# Redesigning a minibinder for a Variovorax GAF domain

The starting design is a 64-residue minibinder built mainly from two helices. Modelled against its target, a GAF domain-containing protein from Variovorax, it has no reliable resting place, so we cannot yet say which residues touch. Every structure and binding verdict here is computed, and none has been checked by experiment.

Target sequence: MSAREPILAAETFEGRLSHLSRLSVATAERSDADIHRSVGEVLQLVRDHLQMDVVFVSRFENGRRVFRHVEQDPAQPLLTVGHSDPLESSFCQRVVDGRMPQLVCDVARLPDAASLPPLPFRVGAHLSTPLVLRSGEIYGTFCCFSVAPNDALTERDLKRLRMASEMTARLIDRSSADSA

Starting design: MFDPLDREFIKMMRDYLEDFRRRMRRARHGHHHRRHREDIDEDRRFFLELFRALWNAIGNDFQR

Predicted starting complex, target first:
């Protein structure tokens, strides 16, 4: 890897960026289904790169956390799209209000682990960041977790999650179903 | 009123790439381990893979 090879990377990226520029006029009219599918692909990329069991996007609605997008092993599902639970009983709310770190290698080792809400499955490693729309509104969270602890997680992994969250927020801003 | 969201999206991508360039320049001129430079490049590659994932939302009509 070298700074003198930005031409190859720039040509590939420049071609895609130029294509996006032309498409950006057309994509203002894209369907919500196309946006939904692309969010799913972002989640799959995150799951593969961080080697986590589940990646999901939740929306905060009327005091509840609603699972809007979930990427997980379909043979062993832990979450269900469209289902919800109370916000105050969720790790997502704890992250958003600062009571829980955004990066946790093992939930059982948190200082206040005994006070956490019970869950129907074990959560060891947990990463979560607020999903913030262009307006500044907190839509919900972009999260991933594994049943097992993962002591290999670092702040770089959280940075990757935050990049994915920011990109997903821009996709959601374009969606009429979620923007309403 | 085409496309302020897409322009911000492209701007976000350019801003990330410029940040990676700045970080790499500083890492080459500082007293940093080779691993630090490799970490920056790995983060850049992950960012480009996210860009590809977005392609499906934006390029579906051209890939038909």
């Amino acid at each position: 890897m070298s700074a003198r090879e930005p031409i190859l990377a720039a040509e590939t990226f420049e071609g895609r960026l130029s294509h996006l520029s032309r498409l950006s006029v057309a994509t203002a009219e894209r369907s919500d289904a196309d946006i939904h599918r692309s969010v799913g692909e972002v989640l799959q990329l995150v799951r593969d790169h961080l080697q986590m069991d589940v990646v999901f996007v939740s929306r905060f609605e009327n005091g509840r956390r609603v699972f809007r997008h979930v990427e997980q092993d379909p043979a062993q599902p832990l979450l269900t799209v469209g289902h919800s639970d109370p916000l105050e009983s969720s790790f997502c709310q704890r992250v958003v209000d600062g009571r829980m770190p955004q990066l946790v290698c093992d939930v059982a080792r948190l200082p206040d682990a005994a006070s956490l809400p019970p869950l129907p499955f074990r959560v060891g490693a947990h990463l979560s960041t607020p999903l913030v729309l262009r307006s500044g509104e907190i839509y919900g969270t972009f999260c991933c977790f594994s049943v097992a602890p993962n002591d290999a997680l670092t702040e770089r992994d959280l940075k990757r999650l935050r990049m994915a969250s920011e990109m997903t927020a821009r996709l959601i801003d374009r969606s009429s179903a979620d923007s309403a | 009123m085409f496309d302020p969201l897409d322009r911000e999206f492209i701007k976000m991508m350019r801003d990330y790439l410029e940040d990676f360039r700045r970080r790499m320049r500083r890492a080459r001129h500082g007293h940093h381990h080779r691993r630090h430079r490799e970490d920056i490049d790995e983060d850049r590659r992950f960012f480009l893979e996210l860009f590809r994932a977005l392609w499906n939302a934006i390029g579906n009509d051209f890939q038909r």

A script picks the mutations. Each mutant is made from the best design so far, called the working design, and is compared with it.

Mutant 1. E38R and D43K turn two acids in the binder's second helix into bases, with neither old residue having a known partner. The pair is predicted to hurt binding. The binder still finds no settled position, so any cost of the added positive charge is conjecture.

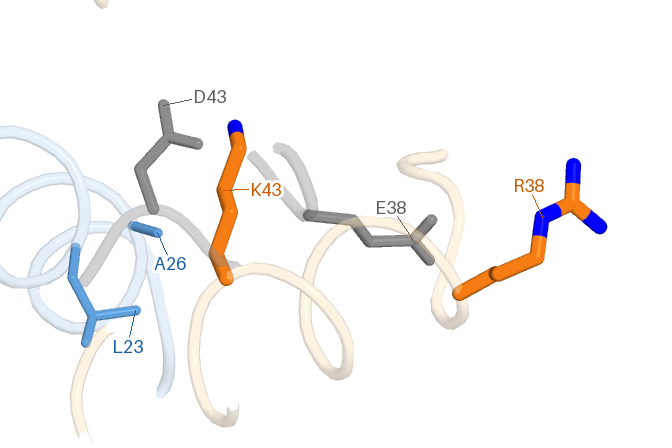
E38R and D43K with target Leu23 and Ala26, the old binder overlaid on the new pose; in close-ups, old side chains are gray, new ones orange and target residues blue. In every panel, a dashed line is a polar contact in that particular model; the text follows the consensus of the predictions, so the two can differ.

Mutant 2. M12H replaces a greasy methionine in the first helix, and R44F trades a charge for a ring in the second. Neither site has established contacts. With both applied, predicted binding stays about level. Placement remains uncertain, and the starting design is kept.

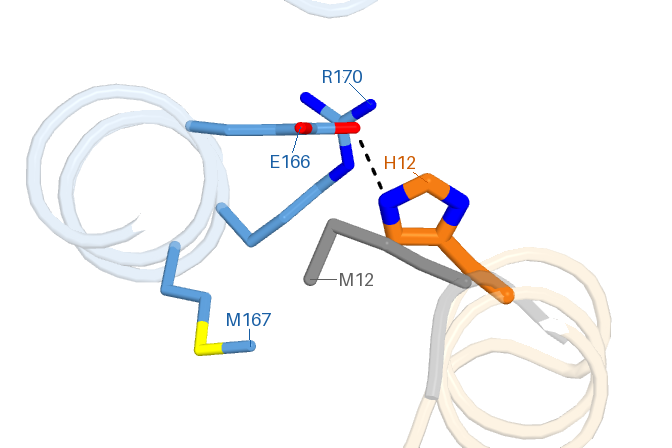
M12H, shown with target Glu166, Met167 and Arg170.

Mutant 3. Consider F2A near the binder's N-terminus, F20Y in its first helix and G59R in the loop after its second, all at sites without known partners. Predicted affinity is lowered. A ring is lost, a hydroxyl added and a flexible glycine replaced, but no dependable structure shows which matters.

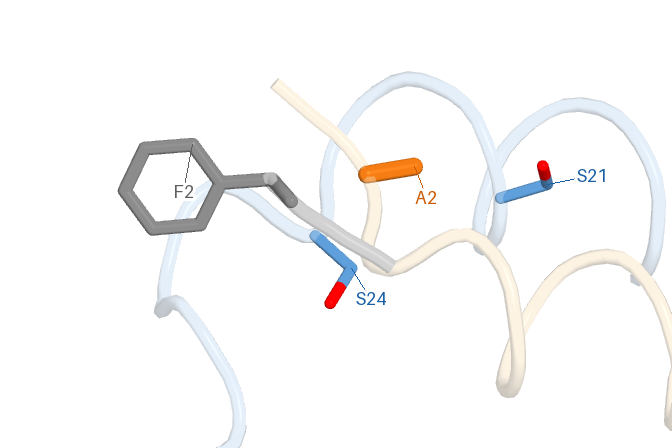
F2A with target Ser21 and Ser24, the old binder superimposed on the new pose.

Mutant 4. L17P puts proline in the binder's first helix, while E42D shortens an acid in the second. Neither original has assigned contacts. The computed consequence is a loss of binding. Proline tends to break helices, making it a plausible cause, though the mutations are not tested separately.

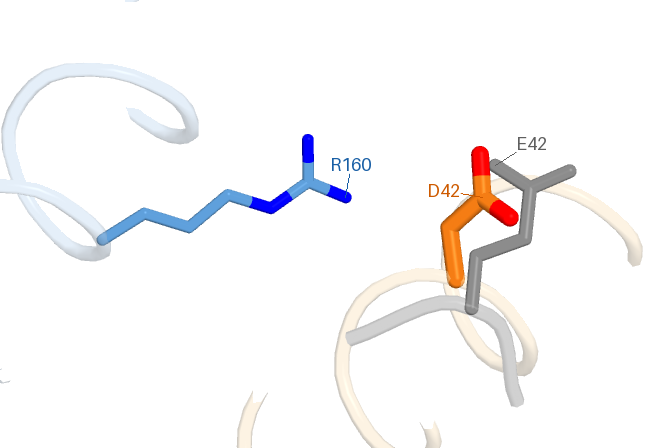
E42D and target Arg160, with the old binder laid over the new pose.

Mutant 5. D6E lengthens an acid in the first helix and F47L removes a ring from the second, again with no known contacts to lose. Evaluated together, they harm predicted binding. The complex is too uncertain to pin this on either.

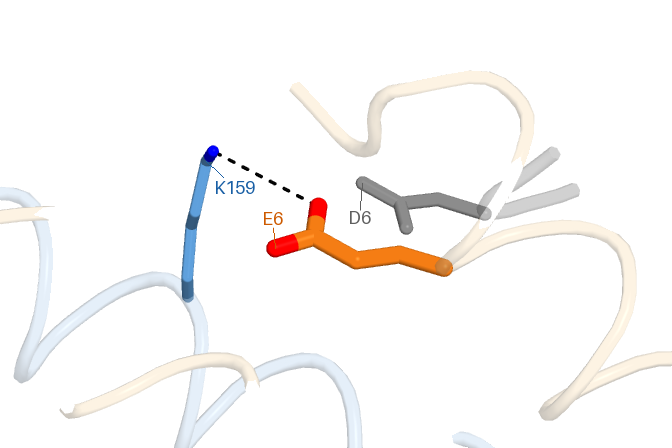
D6E and target Lys159, with the old binder aligned to the new pose.

Mutant 6. Binder Tyr16 and Glu49, one on each helix, have no defined partners. When Y16L and E49N are applied, the grip on the target is expected to weaken. An aromatic side chain and a charge disappear, but there is no trustworthy interface to explain the drop.

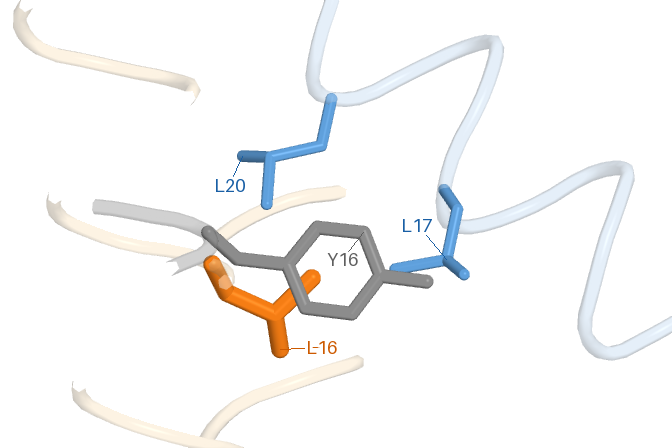
Y16L with target Leu17 and Leu20, the old binder overlaid on the new pose.

Mutant 7. Take R23Q, which neutralizes a base in the first helix, and D43E, which lengthens an acid in the second. What the originals touch is unknown. Modelled affinity falls. Both substitutions are chemically mild, and the unsettled structure offers no reason.

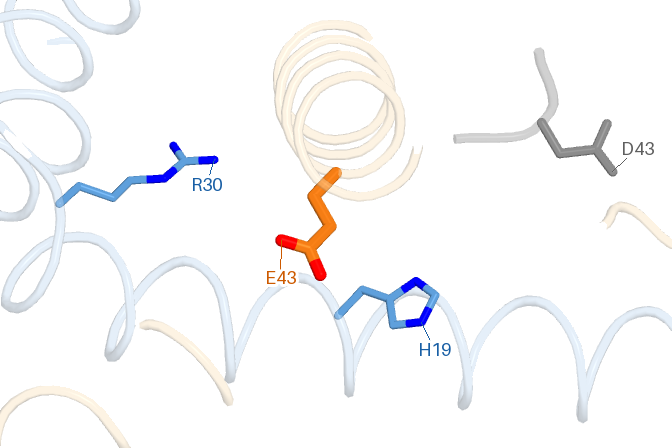
D43E with target His19 and Arg30, the old binder superimposed on the new pose.

Mutant 8. F9Y and F51I alter a phenylalanine on each binder helix, neither with an identified partner. They make little difference to predicted binding. Since the binder still lacks a firm position, this is weak evidence that either ring is dispensable. The working design is unchanged.

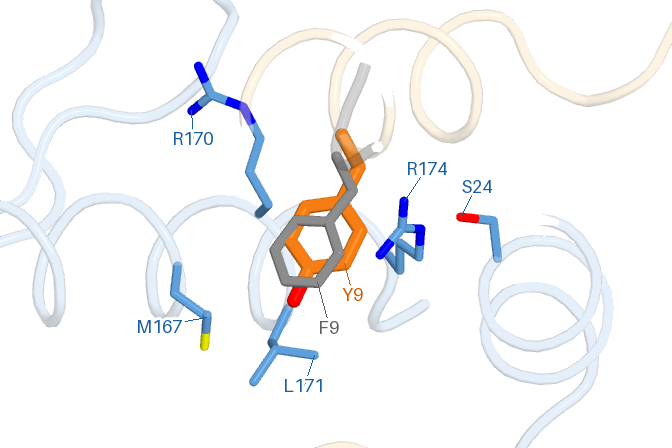
F9Y, shown with target Ser24, Met167, Arg170, Leu171 and Arg174.

Mutant 9. E42I makes an acidic site in the second helix hydrophobic, and F46Y adds a hydroxyl one turn along. Their earlier contacts are unknown. In the evaluation, predicted binding suffers. Burying a hydroxyl can be costly, but no reliable model shows that happening here.

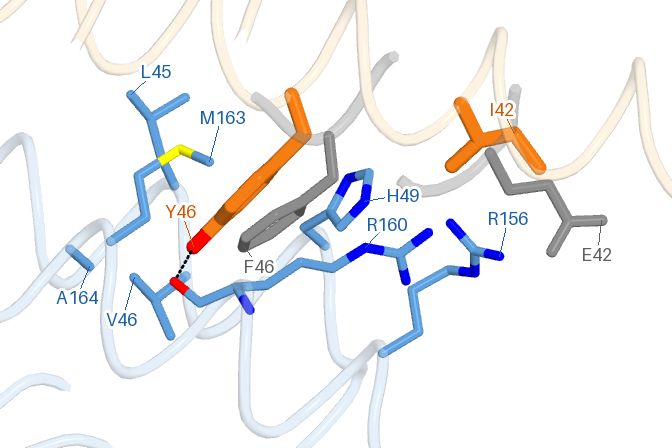
F46Y and E42I with target residues including Leu45, Val46, His49, Arg156 and Arg160.

Mutant 10. P4D replaces a proline at the start of the first helix, and A53Y swaps a small side chain for a bulky one in the second. Neither site has known partners. With these applied, predicted binding weakens. The binder's position stays unresolved, as does the cause.

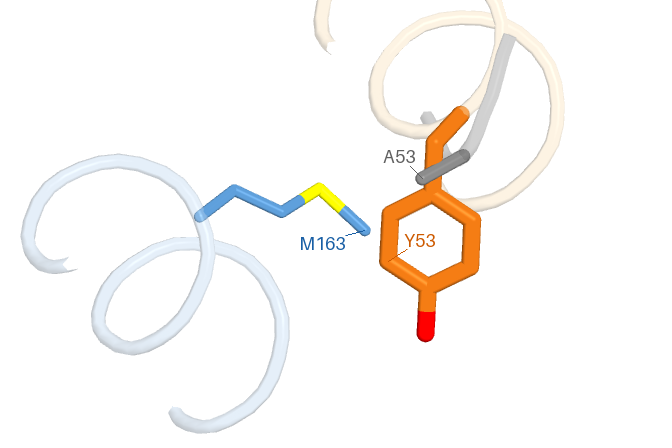
A53Y and target Met163, with the old binder laid over the new pose.

Mutant 11. Consider F2G and G59S in the binder's loops, with E42Y in its second helix, all previously without assignable contacts. Predicted affinity is neither raised nor lowered appreciably. Contacts can now be read, however. Binder Tyr42 hydrogen-bonds to target His49 and lies against that residue and Arg160. Binder Gly2 grazes target Thr27, and binder Ser59 brushes target Arg30. A describable interface is not necessarily a better one, and these mutations are not kept.

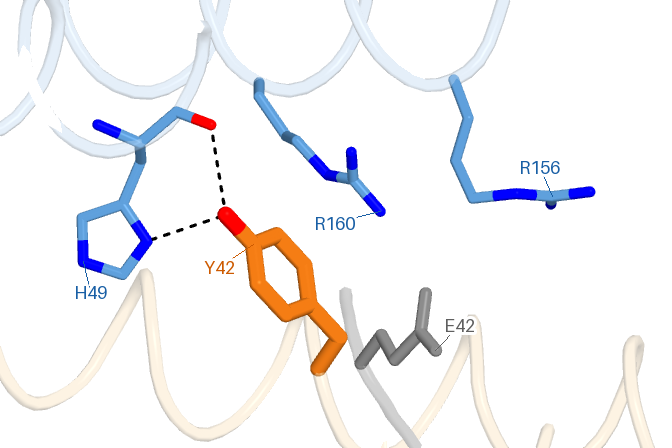
E42Y, shown with target His49, Arg156 and Arg160.

Mutant 12. L17N makes a first-helix leucine polar, and F46L shrinks a second-helix phenylalanine. Neither has known contacts in the working design. The result is a predicted loss of binding, with no settled placement. Reduced hydrophobic surface could be responsible, at either site or both.

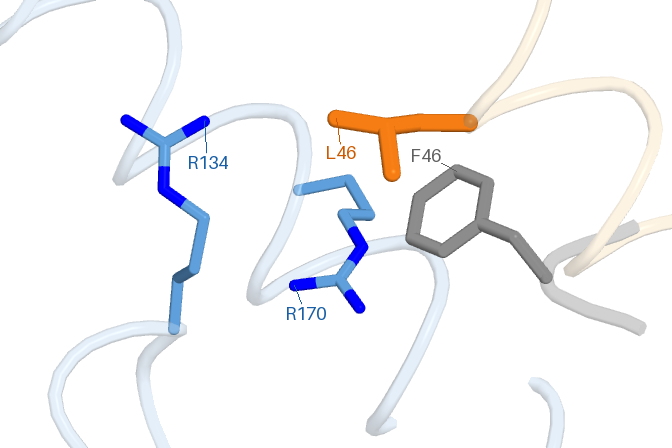
F46L with target Arg134 and Arg170, the old binder aligned to the new pose.

Mutant 13. D39N removes a charge from the second helix, and A53I enlarges a small hydrophobic residue farther along it. Neither original has a known partner. Together they help predicted binding by a large margin. Binder Asn39 rests against target Arg156 and forms a hydrogen bond with it involving the backbone. Binder Ile53 nestles against Ser38, Glu41 and Val42 on a target helix.

Isoleucine probably fills space that alanine cannot reach, and tyrosine in mutant 10 may have been too bulky. Both came with another mutation, though, so the gain belongs to the pair. This becomes the working design.

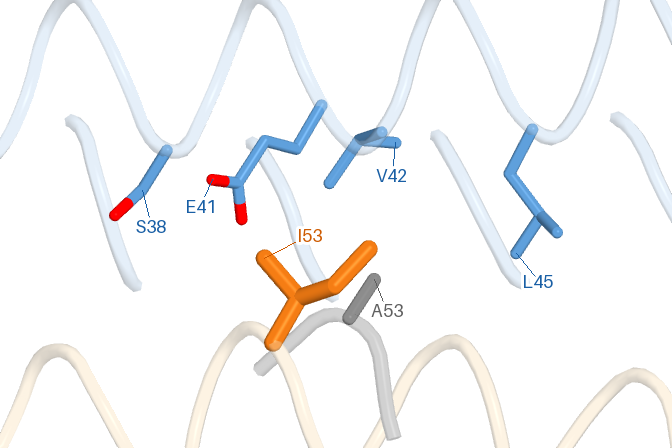
A53I, shown with target Ser38, Glu41, Val42 and Leu45.

Mutant 14. L54V shortens a second-helix leucine that sits against target Met167 and Leu171. N60K changes a residue in the binder's short strand that only skims target Val25 and Arg30, and R64Q changes the last residue, which has no lasting contact. With all three applied, binding is predicted to strengthen.

Binder Val54 keeps the same hydrophobic partners, while Lys60 and Gln64 hold no consistent contact. Elsewhere, binder Met13 loses touch with target Leu17. Valine may fit its patch more comfortably, but the contacts do not explain the gain. All three mutations are carried forward.

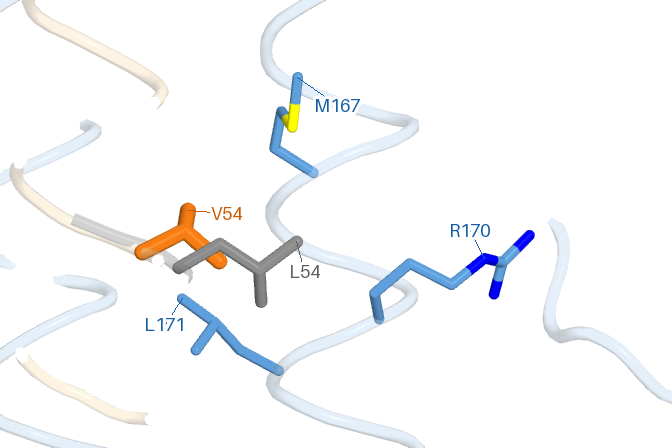
L54V, shown with target Met167, Arg170 and Leu171.

Mutant 15. Consider D6E and I58F, on different binder helices but facing the same target residue, Arg174. Asp6 forms a salt bridge with it, and Ile58 leans on it. Predicted affinity is raised. Glu6 keeps the salt bridge and Phe58 keeps the packing. Binder Phe2 now reaches target Leu20, binder Phe9 meets target Met167, and binder Met13 regains target Leu17, while binder Leu5 leaves target Arg134.

An aromatic ring can lie favorably against arginine, and a longer acid may let the first helix settle differently. Neither idea is tested alone. D6E also appeared in the poorer mutant 5, so its value may depend on its company. Both mutations are kept.

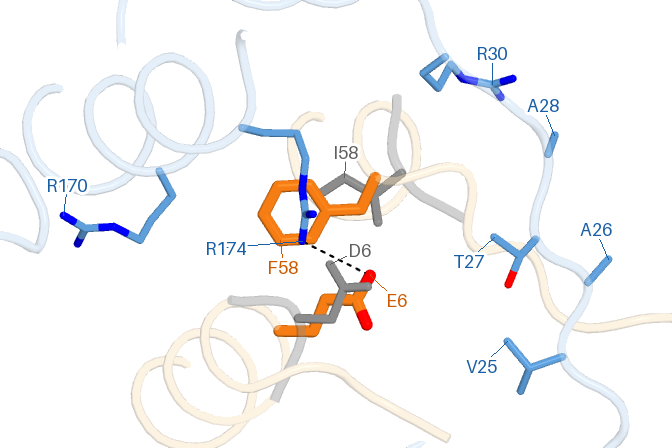
I58F and D6E with target Val25, Ala26, Thr27, Ala28, Arg30, Arg170 and Arg174.

Mutant 15 is the best design overall, carrying D6E, D39N, A53I, L54V, I58F, N60K and R64Q. Its interface is modelled with confidence, and its predicted binding is far better than the start's.

Final design: MFDPLEREFIKMMRDYLEDFRRRMRRARHGHHHRRHRENIDEDRRFFLELFRIVWNAFGKDFQQ

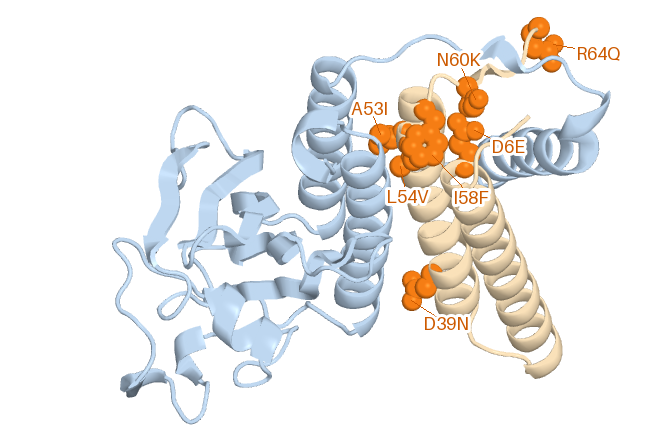
The whole final complex, with the target pale blue, the binder pale orange and side chains that differ from the start as orange spheres.

## What this target wants

The predictions favor a broad hydrophobic face laid across the target's helices. Binder Phe46, Leu50 and Ile53 cover the stretch around target Val42 and Leu45, with a medium, branched side chain favored at binder position 53. Binder Phe9, Phe47, Leu50 and Val54 surround target Met167. The rings of binder Phe51, Trp55 and Phe62 gather around target Phe13, Leu17 and Leu20. Much of this is read from the final model rather than from isolated mutations.

At the rim, they favor acids opposite the target's arginines. Binder Asp3 and Glu6 pair with Arg174, which also has binder Phe58 against it. Binder Glu8 pairs with Arg134, Glu42 with Arg156, and Asp43 with Arg156 and Arg160. Neutral polar groups have a place too: binder Asn39 meets target Arg156, and binder Tyr16 hydrogen-bonds to target Glu166. The binder's tail, from Gly59 to Gln63, runs along target Ser24 to Ala28, linked by hydrogen bonds between the backbones.

The predictions lean against proline in mid-helix, reversing the charge at binder position 43, and replacing binder Tyr16, Phe46 or Phe47 with leucine. These warnings are tentative, since each comes from a combined mutant with no reliable placement, but they agree with the final model's hydrophobic center and acidic rim.